# A minibinder against a RelE/StbE family toxin

The target was a bacterial mRNA interferase toxin of the RelE/StbE family, from a type II toxin-antitoxin system.

Target sequence: MFQIRFLEKANHQLKKLEKNKTYKIQFKAVVKALAYLEQNPKHPSLKTHRYSGFSFVKKQVFEAYAQNHTSGAYRIFWYYGENNTIVIISITAHP

Starting minibinder: LKFLFSLLLSDSPESKEAFEDVFRELKDHLRNNPVVSREIERAKRALRRAKTPEERDRAYREFAKRIFGLSDDDFVRFGRVVERILEELGF

In silico complex, binder last:
């Protein structure tokens, strides 16, 4: 069981999604994925896998999907922090 | 569990919907977890013995601390959520 912590960029990205009614479906998918990450980063819906980006992060970065059953899933980039923490780096649309 | 239950405190209908979806999936798993079951029964026994509102509050606070890792400061915000979860998991 983990604690979720957001880096500043990820916090702003999440709040931006929350405020914009156009992205209601995406916002719901993102907060749902974050809740799954808190419980089990290996939850099947997350499709968690290693990611090689974010070179400023000295730990292994992972990518998880916030599936919304549309063609444009948001992605959540994160790493394991201290004391059972999951640190969220970025929350962004699928390119 | 703290992020999941924080979704109930949000003003956003989408956050509350996400909570319901995730909790519906987790509910049976949590009920079948021996650690969770033990703490539910402990809380139920404490609630049955409680004769004052203060004793009832203590029972909820202990449950929240053991299951969610909530501090007393966090409990001010989460008290209704903890009560709801006990009811949902407790039958």
């Amino acid at each position: 069981m983990f604690q979720i912590r957001f880096l500043e960029k990820a916090n702003h990205q999440l709040k931006k999604l929350e405020k914009n009614k156009t992205y209601k479906i995406q916002f719901k998918a993102v907060v749902k994925a974050l809740a799954y990450l808190e419980q089990n980063p290996k939850h099947p819906s997350l499709k968690t896998h290693r990611y090689s980006g974010f070179s400023f992060v000295k730990k292994q970065v992972f990518e998880a999907y916030a599936q919304n059953h549309t063609s444009g899933a948001y992605r959540i980039f994160w790493y394991y922090g201290e004391n059972n923490t999951i640190v969220i780096i970025s929350i962004t649309a699928h390119p | 569990l703290k992020f999941l239950f924080s979704l109930l405190l949000s003003d956003s209908p989408e956050s509350k919907e996400a909570f319901e979806d995730v909790f519906r999936e987790l509910k049976d798993h949590l009920r079948n977890n021996p650690v969770v079951s033990r703490e539910i029964e402990r809380a139920k026994r404490a609630l049955r013995r409680a004769k004052t509102p203060e004793e009832r509050d203590r029972a909820y606070r202990e449950f929240a601390k053991r299951i969610f890792g909530l501090s007393d400061d966090d409990f001010v915000r989460f008290g209704r959520v903890v009560e709801r979860i006990l009811e949902e998991l407790g039958f």

All structures and mutational effects described here came from computation, and none was measured experimentally.

## The end of binder helix 2 and the region around target E18

Round 1 changed L to I at position 30 of the binder, and predicted affinity increased greatly. L30, in helix 2, had made no lasting contact, and I30 only grazed target Q39, but the binder shifted on the target. Binder F3 gained target L14 and left A35, binder S12 and S15 formed hydrogen bonds to target E18, and binder E14 left target K24 and F27. The benefit probably came from this reseating. The variant became the template, the best design so far and the basis for further mutation and comparison.

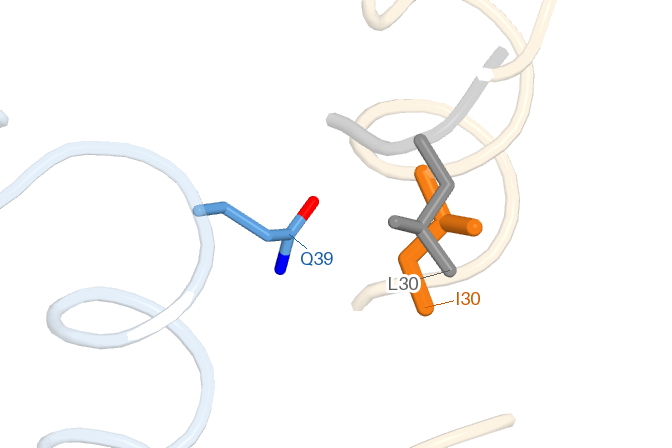
L to I at position 30 near target Q39, with the old binder laid onto the new pose, the old side chain gray, the new one orange and target residues blue. These views use one predicted model apiece and draw its polar contacts as dashes; some don't hold up in repeat predictions, and the text doesn't count them.

Round 2 combined K to R at position 2, E to Q at position 14 and S to A at position 15. Predicted affinity increased, and all three were carried forward. R2 kept the backbone hydrogen bond to target E38. In helix 2, Q14 packed against target E18, which E14 had only brushed, while A15 gave up the serine's hydrogen bond to it. Removing a negative charge beside a glutamate may have helped, although no mutation was tested alone.

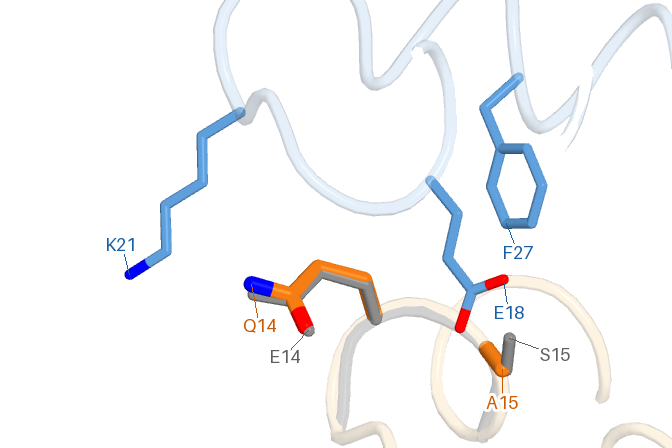
E to Q at position 14 and S to A at position 15, with target E18, K21 and F27.

## Binder helix 1 and the target's hydrophobic patch

In round 3, L to R at position 4, S to Y at position 12 and D to K at position 21 together decreased predicted affinity sharply. No reliable binding pose emerged. In the template, L4 had covered target A35, the loop residue S12 had hydrogen-bonded to target E18, and D21 had lain against target K28. A charge on a nonpolar contact, a bulky ring in place of serine and a lysine facing a lysine were all plausible liabilities.

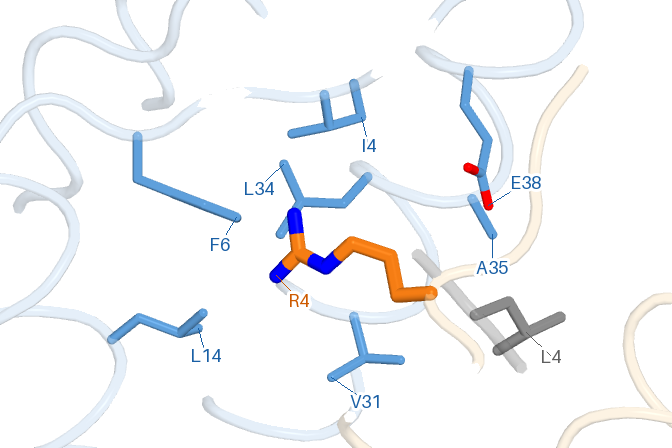
L to R at position 4, laid onto the template's pose, with target residues including V31, L34, A35 and E38.

Round 4 introduced R to Y at position 2, F to L at position 3 and N to G at position 33. A large decrease in predicted affinity followed, and the complex could not be modelled with confidence. Binder F3 had sat among target I4, F6, L14, V31 and L34, a hydrophobic patch that leucine may have filled less well. R2 had bonded to target E38 through the backbone and N33 had only skimmed target M1 and Q39, but neither substitution could be excluded as a cause.

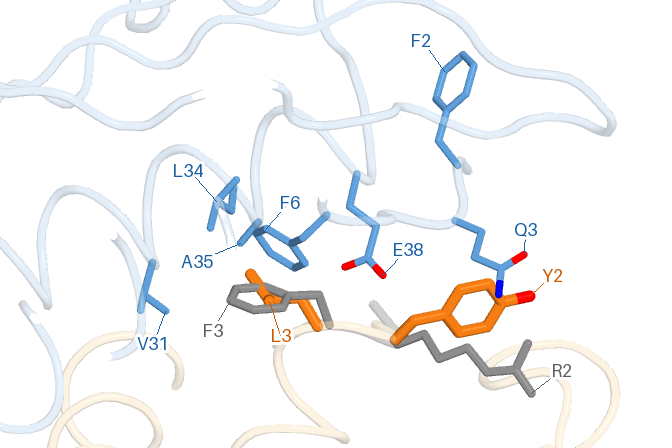
F to L at position 3 and R to Y at position 2, with target residues including F6, V31, L34 and E38.

## The middle of helix 2 and its neighbors

Round 5 tested D to E at position 21, which left predicted affinity essentially unchanged. The longer side chain still packed against target K28 and added a salt bridge to it. Exposed ion pairs often gain little over their interactions with water, which may explain the indifference. The template kept D21.

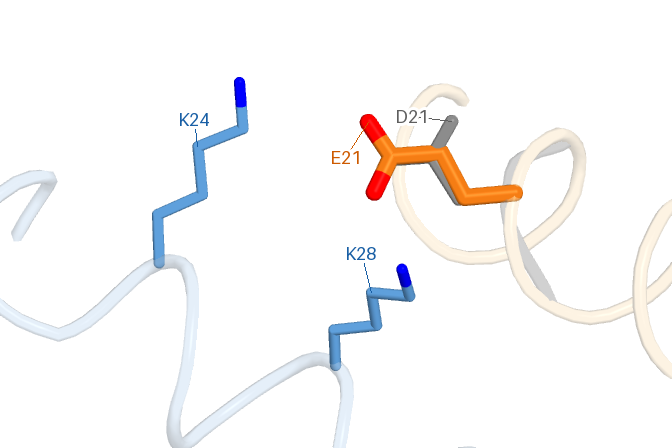
D to E at position 21, with target K24 and K28.

With V to W at position 22, in round 6, predicted affinity decreased steeply. Binder V22 had fitted against target V31 and K32, whereas the tryptophan variant found no dependable pose. The indole ring was probably too large for the space between the two helices.

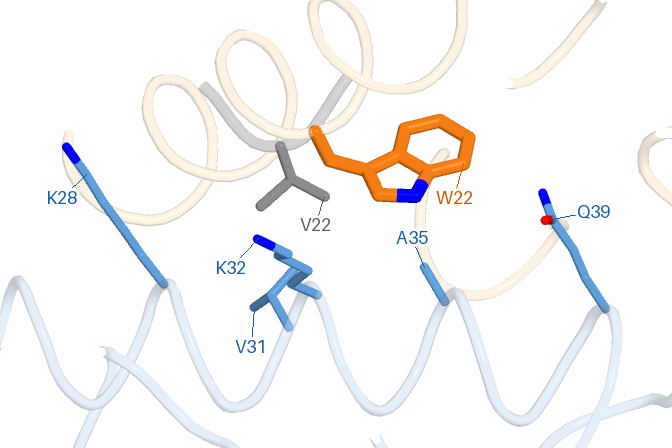
V to W at position 22, with target K28, V31, K32, A35 and Q39.

Round 7 brought F to K at position 3, L to V at position 26 and H to V at position 29, and predicted affinity decreased greatly. The binder could no longer be placed with confidence. Lysine put a charge where F3 had met the hydrophobic patch, a likely source of the damage. The short valines may also have failed to replace the packing of L26 against target K32 and Y36, and of H29 against Y36.

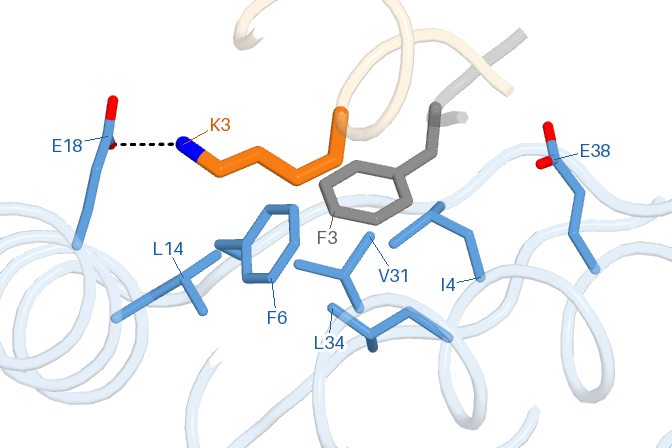
F to K at position 3, with target residues including I4, F6, L14, V31 and L34.

The mutations of round 8 were L to K at position 1, R to H at position 2 and A to R at position 15. Together they decreased predicted affinity. K1 lost the leucine's packing against target Q39 and only brushed target Q3. H2 traded the backbone bond to target E38 for packing on target M1 and a hydrogen bond to the backbone of target F2. R15 formed a salt bridge with target E18, but binder Q14 lost that residue. Salt bridges to target K28 also passed from binder E25 to E17 and D21. The new pairings apparently did not repay the losses.

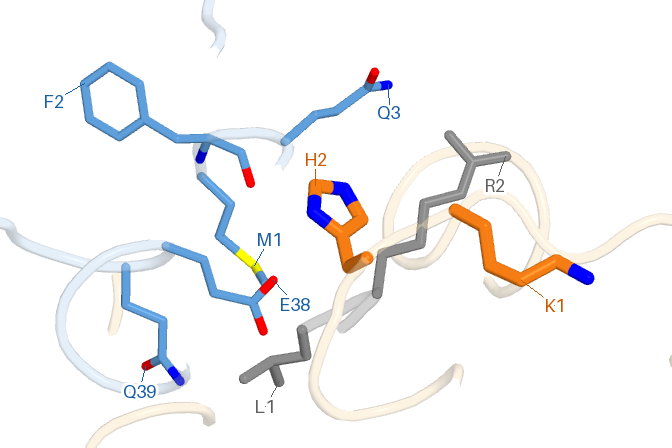
R to H at position 2 and L to K at position 1, with target M1, F2, Q3, E38 and Q39.

Round 9 changed only A to G at position 18, yet the decrease in predicted affinity was large. The methyl group of binder A18 had rested on target F27, and glycine made no persistent contact. Binder V36 also lost target M1, although binder L1 gained a backbone hydrogen bond to target E38. Glycine probably both left a gap and made helix 2 less stable.

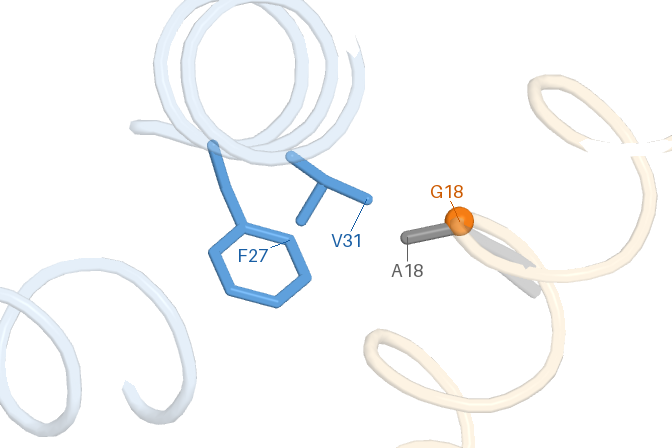
A to G at position 18, with target F27 and V31.

Predicted affinity also decreased in round 10, with V to A at position 22, though less severely. Alanine still touched target K32 but no longer reached V31. Binder A18 picked up V31 and binder E17 paired with target K28, while binder Q14, E25 and L26 lost contacts with target E18, K28 and K32, respectively. Taken with the tryptophan result, this suggested a site suited to a medium-sized nonpolar side chain.

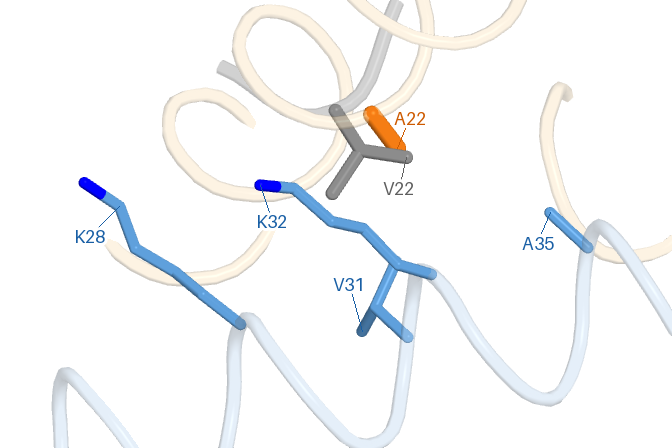
V to A at position 22, with target K28, V31, K32 and A35.

## The edge formed by target M1, Y36 and Q39

Round 11 made L to M at position 1, H to D at position 29, F to M at position 68 and E to M at position 83. Predicted affinity increased, and this variant became the template. Where L1 had packed only against target Q39, the flexible methionine also reached target M1 and E38. D29 replaced the histidine's packing against target Y36 with a hydrogen bond. Positions 68 and 83, in helices 4 and 5, made no lasting target contact before or after. Either interface change could have helped, as could an indirect effect on the fold.

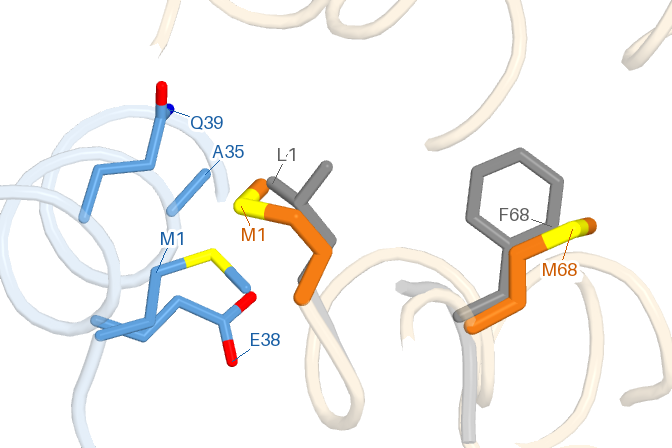
L to M at position 1 and F to M at position 68, with target M1, A35, E38 and Q39.

Round 12 combined F to G at position 3, A to N at position 18, V to I at position 22 and N to D at position 33. The result was a sharp decrease in predicted affinity, with no trustworthy pose. Glycine removed the ring that had occupied the hydrophobic patch, and asparagine put a polar group where A18 had met target F27. Both were likely costly, and they obscured any effect of the milder changes beside target V31 and K32 and at the interface's edge.

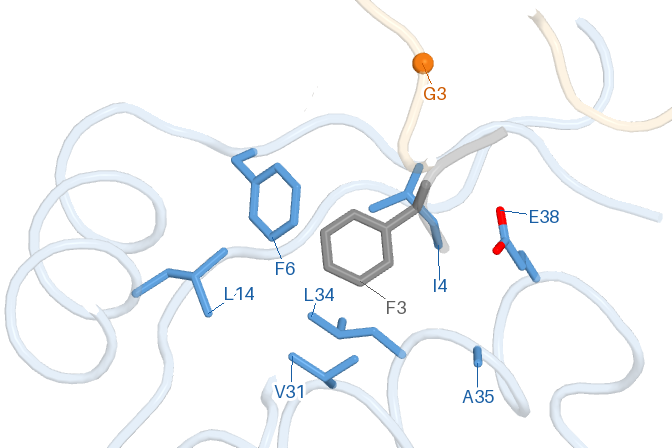
F to G at position 3, laid onto the template's pose, with target residues including I4, F6, L14, V31 and L34.

In round 13, L to E at position 4, D to E at position 21 and E to Q at position 25 decreased predicted affinity greatly. Again the pose was undetermined. Since E21 alone had been neutral in the earlier template, suspicion fell on the other two. E4 placed an acid where leucine had covered target A35, close to target E38, and Q25 lacked the charge behind E25's salt bridges to target K28 and K32.

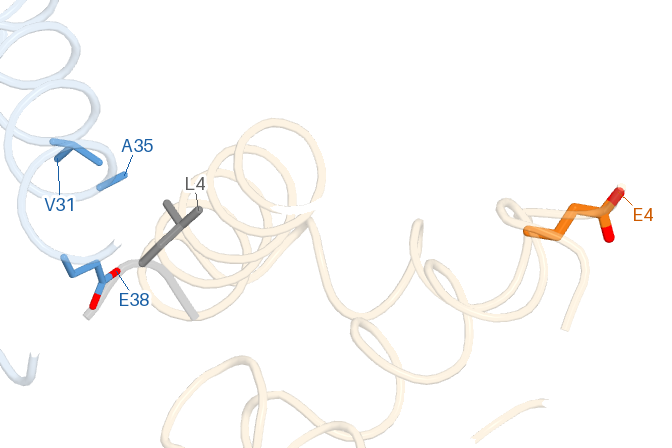
L to E at position 4, laid onto the template's pose, with target V31, A35 and E38.

Round 14 tried V to A at position 36, and predicted affinity decreased. Binder V36, in helix 3, had packed against target M1, which the alanine scarcely reached. Even this peripheral nonpolar contact appeared to contribute.

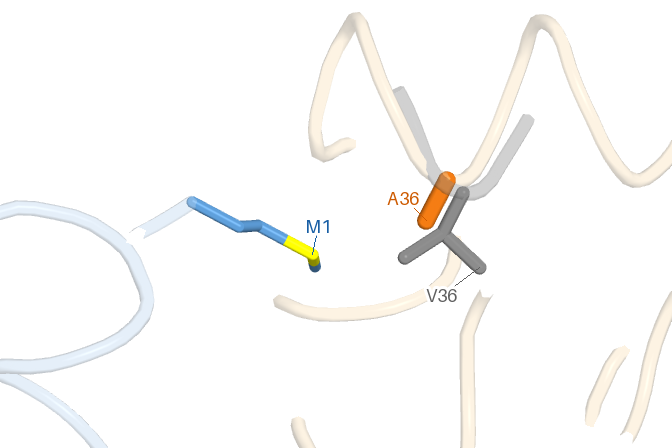
V to A at position 36, with target M1.

Round 15 comprised R to I at position 2, V to A at position 22, L to R at position 26 and V to F at position 36. Predicted affinity showed a large decrease. I2 lost the backbone bond to target E38, and A22 again lost target V31. R26 kept target Y36 and hydrogen-bonded to Q39 but left K32, while F36 only skimmed target M1 and Q39. Binder M1 lost its packing as well. New contacts from binder S10 and S12 to target E18, and from binder Q14 to target F27, evidently did not compensate.

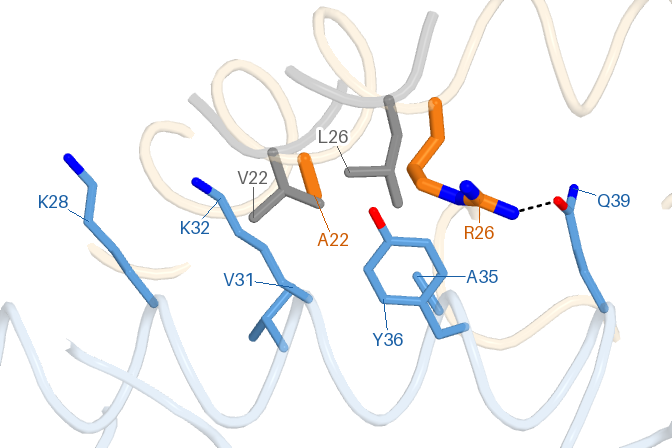
L to R at position 26 and V to A at position 22, with target residues including V31, K32, Y36 and Q39.

## The binder's N-terminus and the face of helix 2

Round 16 joined M to F at position 1, Q to R at position 14, A to V at position 15 and D to M at position 21. Predicted affinity decreased steeply, and no credible pose remained. A rigid ring may have fitted poorly where methionine had lain across target M1, E38 and Q39. Larger residues at 14 and 15 may have crowded target E18, and M21 removed an acid beside target K28. These possibilities could not be separated.

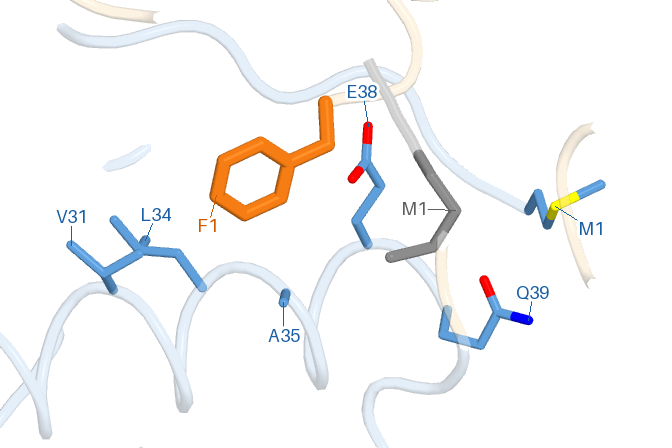
M to F at position 1, with target residues including M1, E38 and Q39.

Round 17 repeated D to E at position 21 on the current template, with no appreciable change in predicted affinity. Glutamate once more added a salt bridge to the existing packing against target K28. As before, the extra pairing seemed to bring no net benefit, and D21 stayed.

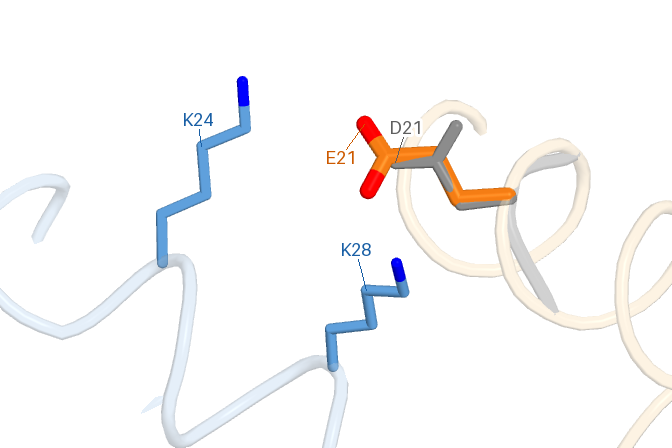
D to E at position 21, with target K24 and K28.

Round 18 made L to M at position 4, E to D at position 17, I to H at position 30 and V to I at position 35, which decreased predicted affinity greatly. M4 packed against target V31 as well as A35, and H30 hydrogen-bonded to target Q39. However, the shorter D17 lost the salt bridge to target K24, and I35 lost the valine's contact with target M1. Binder M1 also left target E38 and Q39, and binder F3 left target L14, while binder S12 gained packing on target E18. Replacing I30 may have undone part of the seating established in round 1.

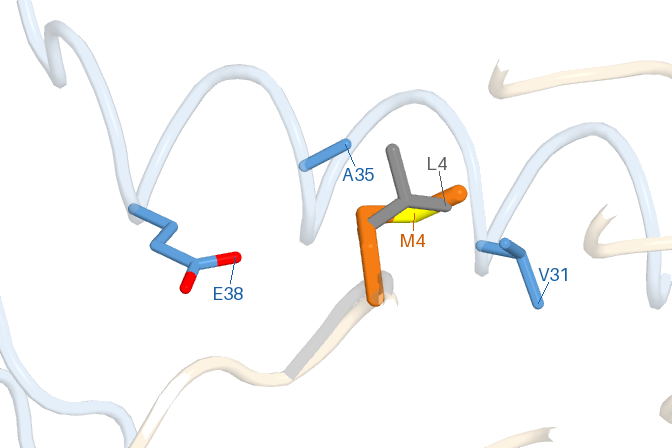
L to M at position 4, with target V31, A35 and E38.

## The interface as a whole

The best design was the template from round 11, with a confidently modelled interface and a predicted affinity far above that of the start. It carried M1, R2, Q14, A15, D29, I30, M68 and M83.

Final sequence: MRFLFSLLLSDSPQAKEAFEDVFRELKDDIRNNPVVSREIERAKRALRRAKTPEERDRAYREFAKRIMGLSDDDFVRFGRVVMRILEELGF

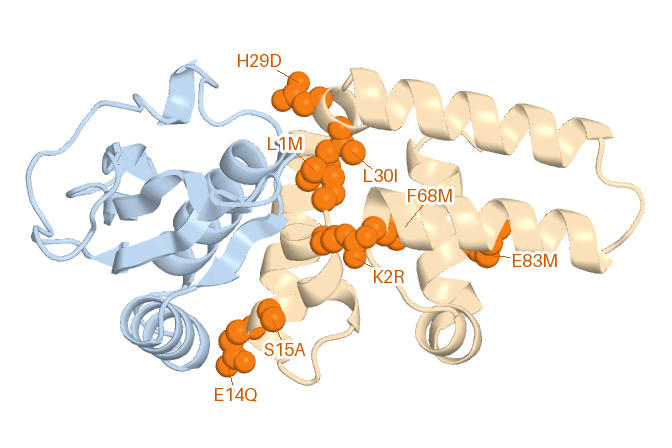
The final complex, with the target pale blue, the binder pale orange and the side chains that differ from the start as orange spheres.

The predictions favored a nonpolar core of closely matched size. Binder F3 occupied the patch of target I4, F6, L14, V31 and L34, flanked by binder L4 on target A35 and binder L7 on target V31. The backbone of binder residues 2 to 4 hydrogen-bonded to target E38. Every variant that replaced F3 or L4 fared much worse, although each carried other mutations. Single mutations gave firmer support for alanine at position 18 against target F27, valine at 22 against target V31 and K32, valine at 36 against target M1, and isoleucine at 30, which seemed to act through the pose.

Around this core, the favored design set acids at positions 17, 21 and 25 facing target K24, K28 and K32, with aspartate and glutamate equally acceptable at 21. It presented uncharged polar S12 and Q14 to target E18, L26 and D29 to target Y36, and a flexible methionine at position 1 to target M1, E38 and Q39.

The predictions argued against glycine at position 18, tryptophan or alanine at 22 and alanine at 36. Less directly, they disfavored charges at 3 or 4 and the loss of acids facing the target's lysines. They gave no reason to add a salt bridge or hydrogen bond at the expense of existing packing.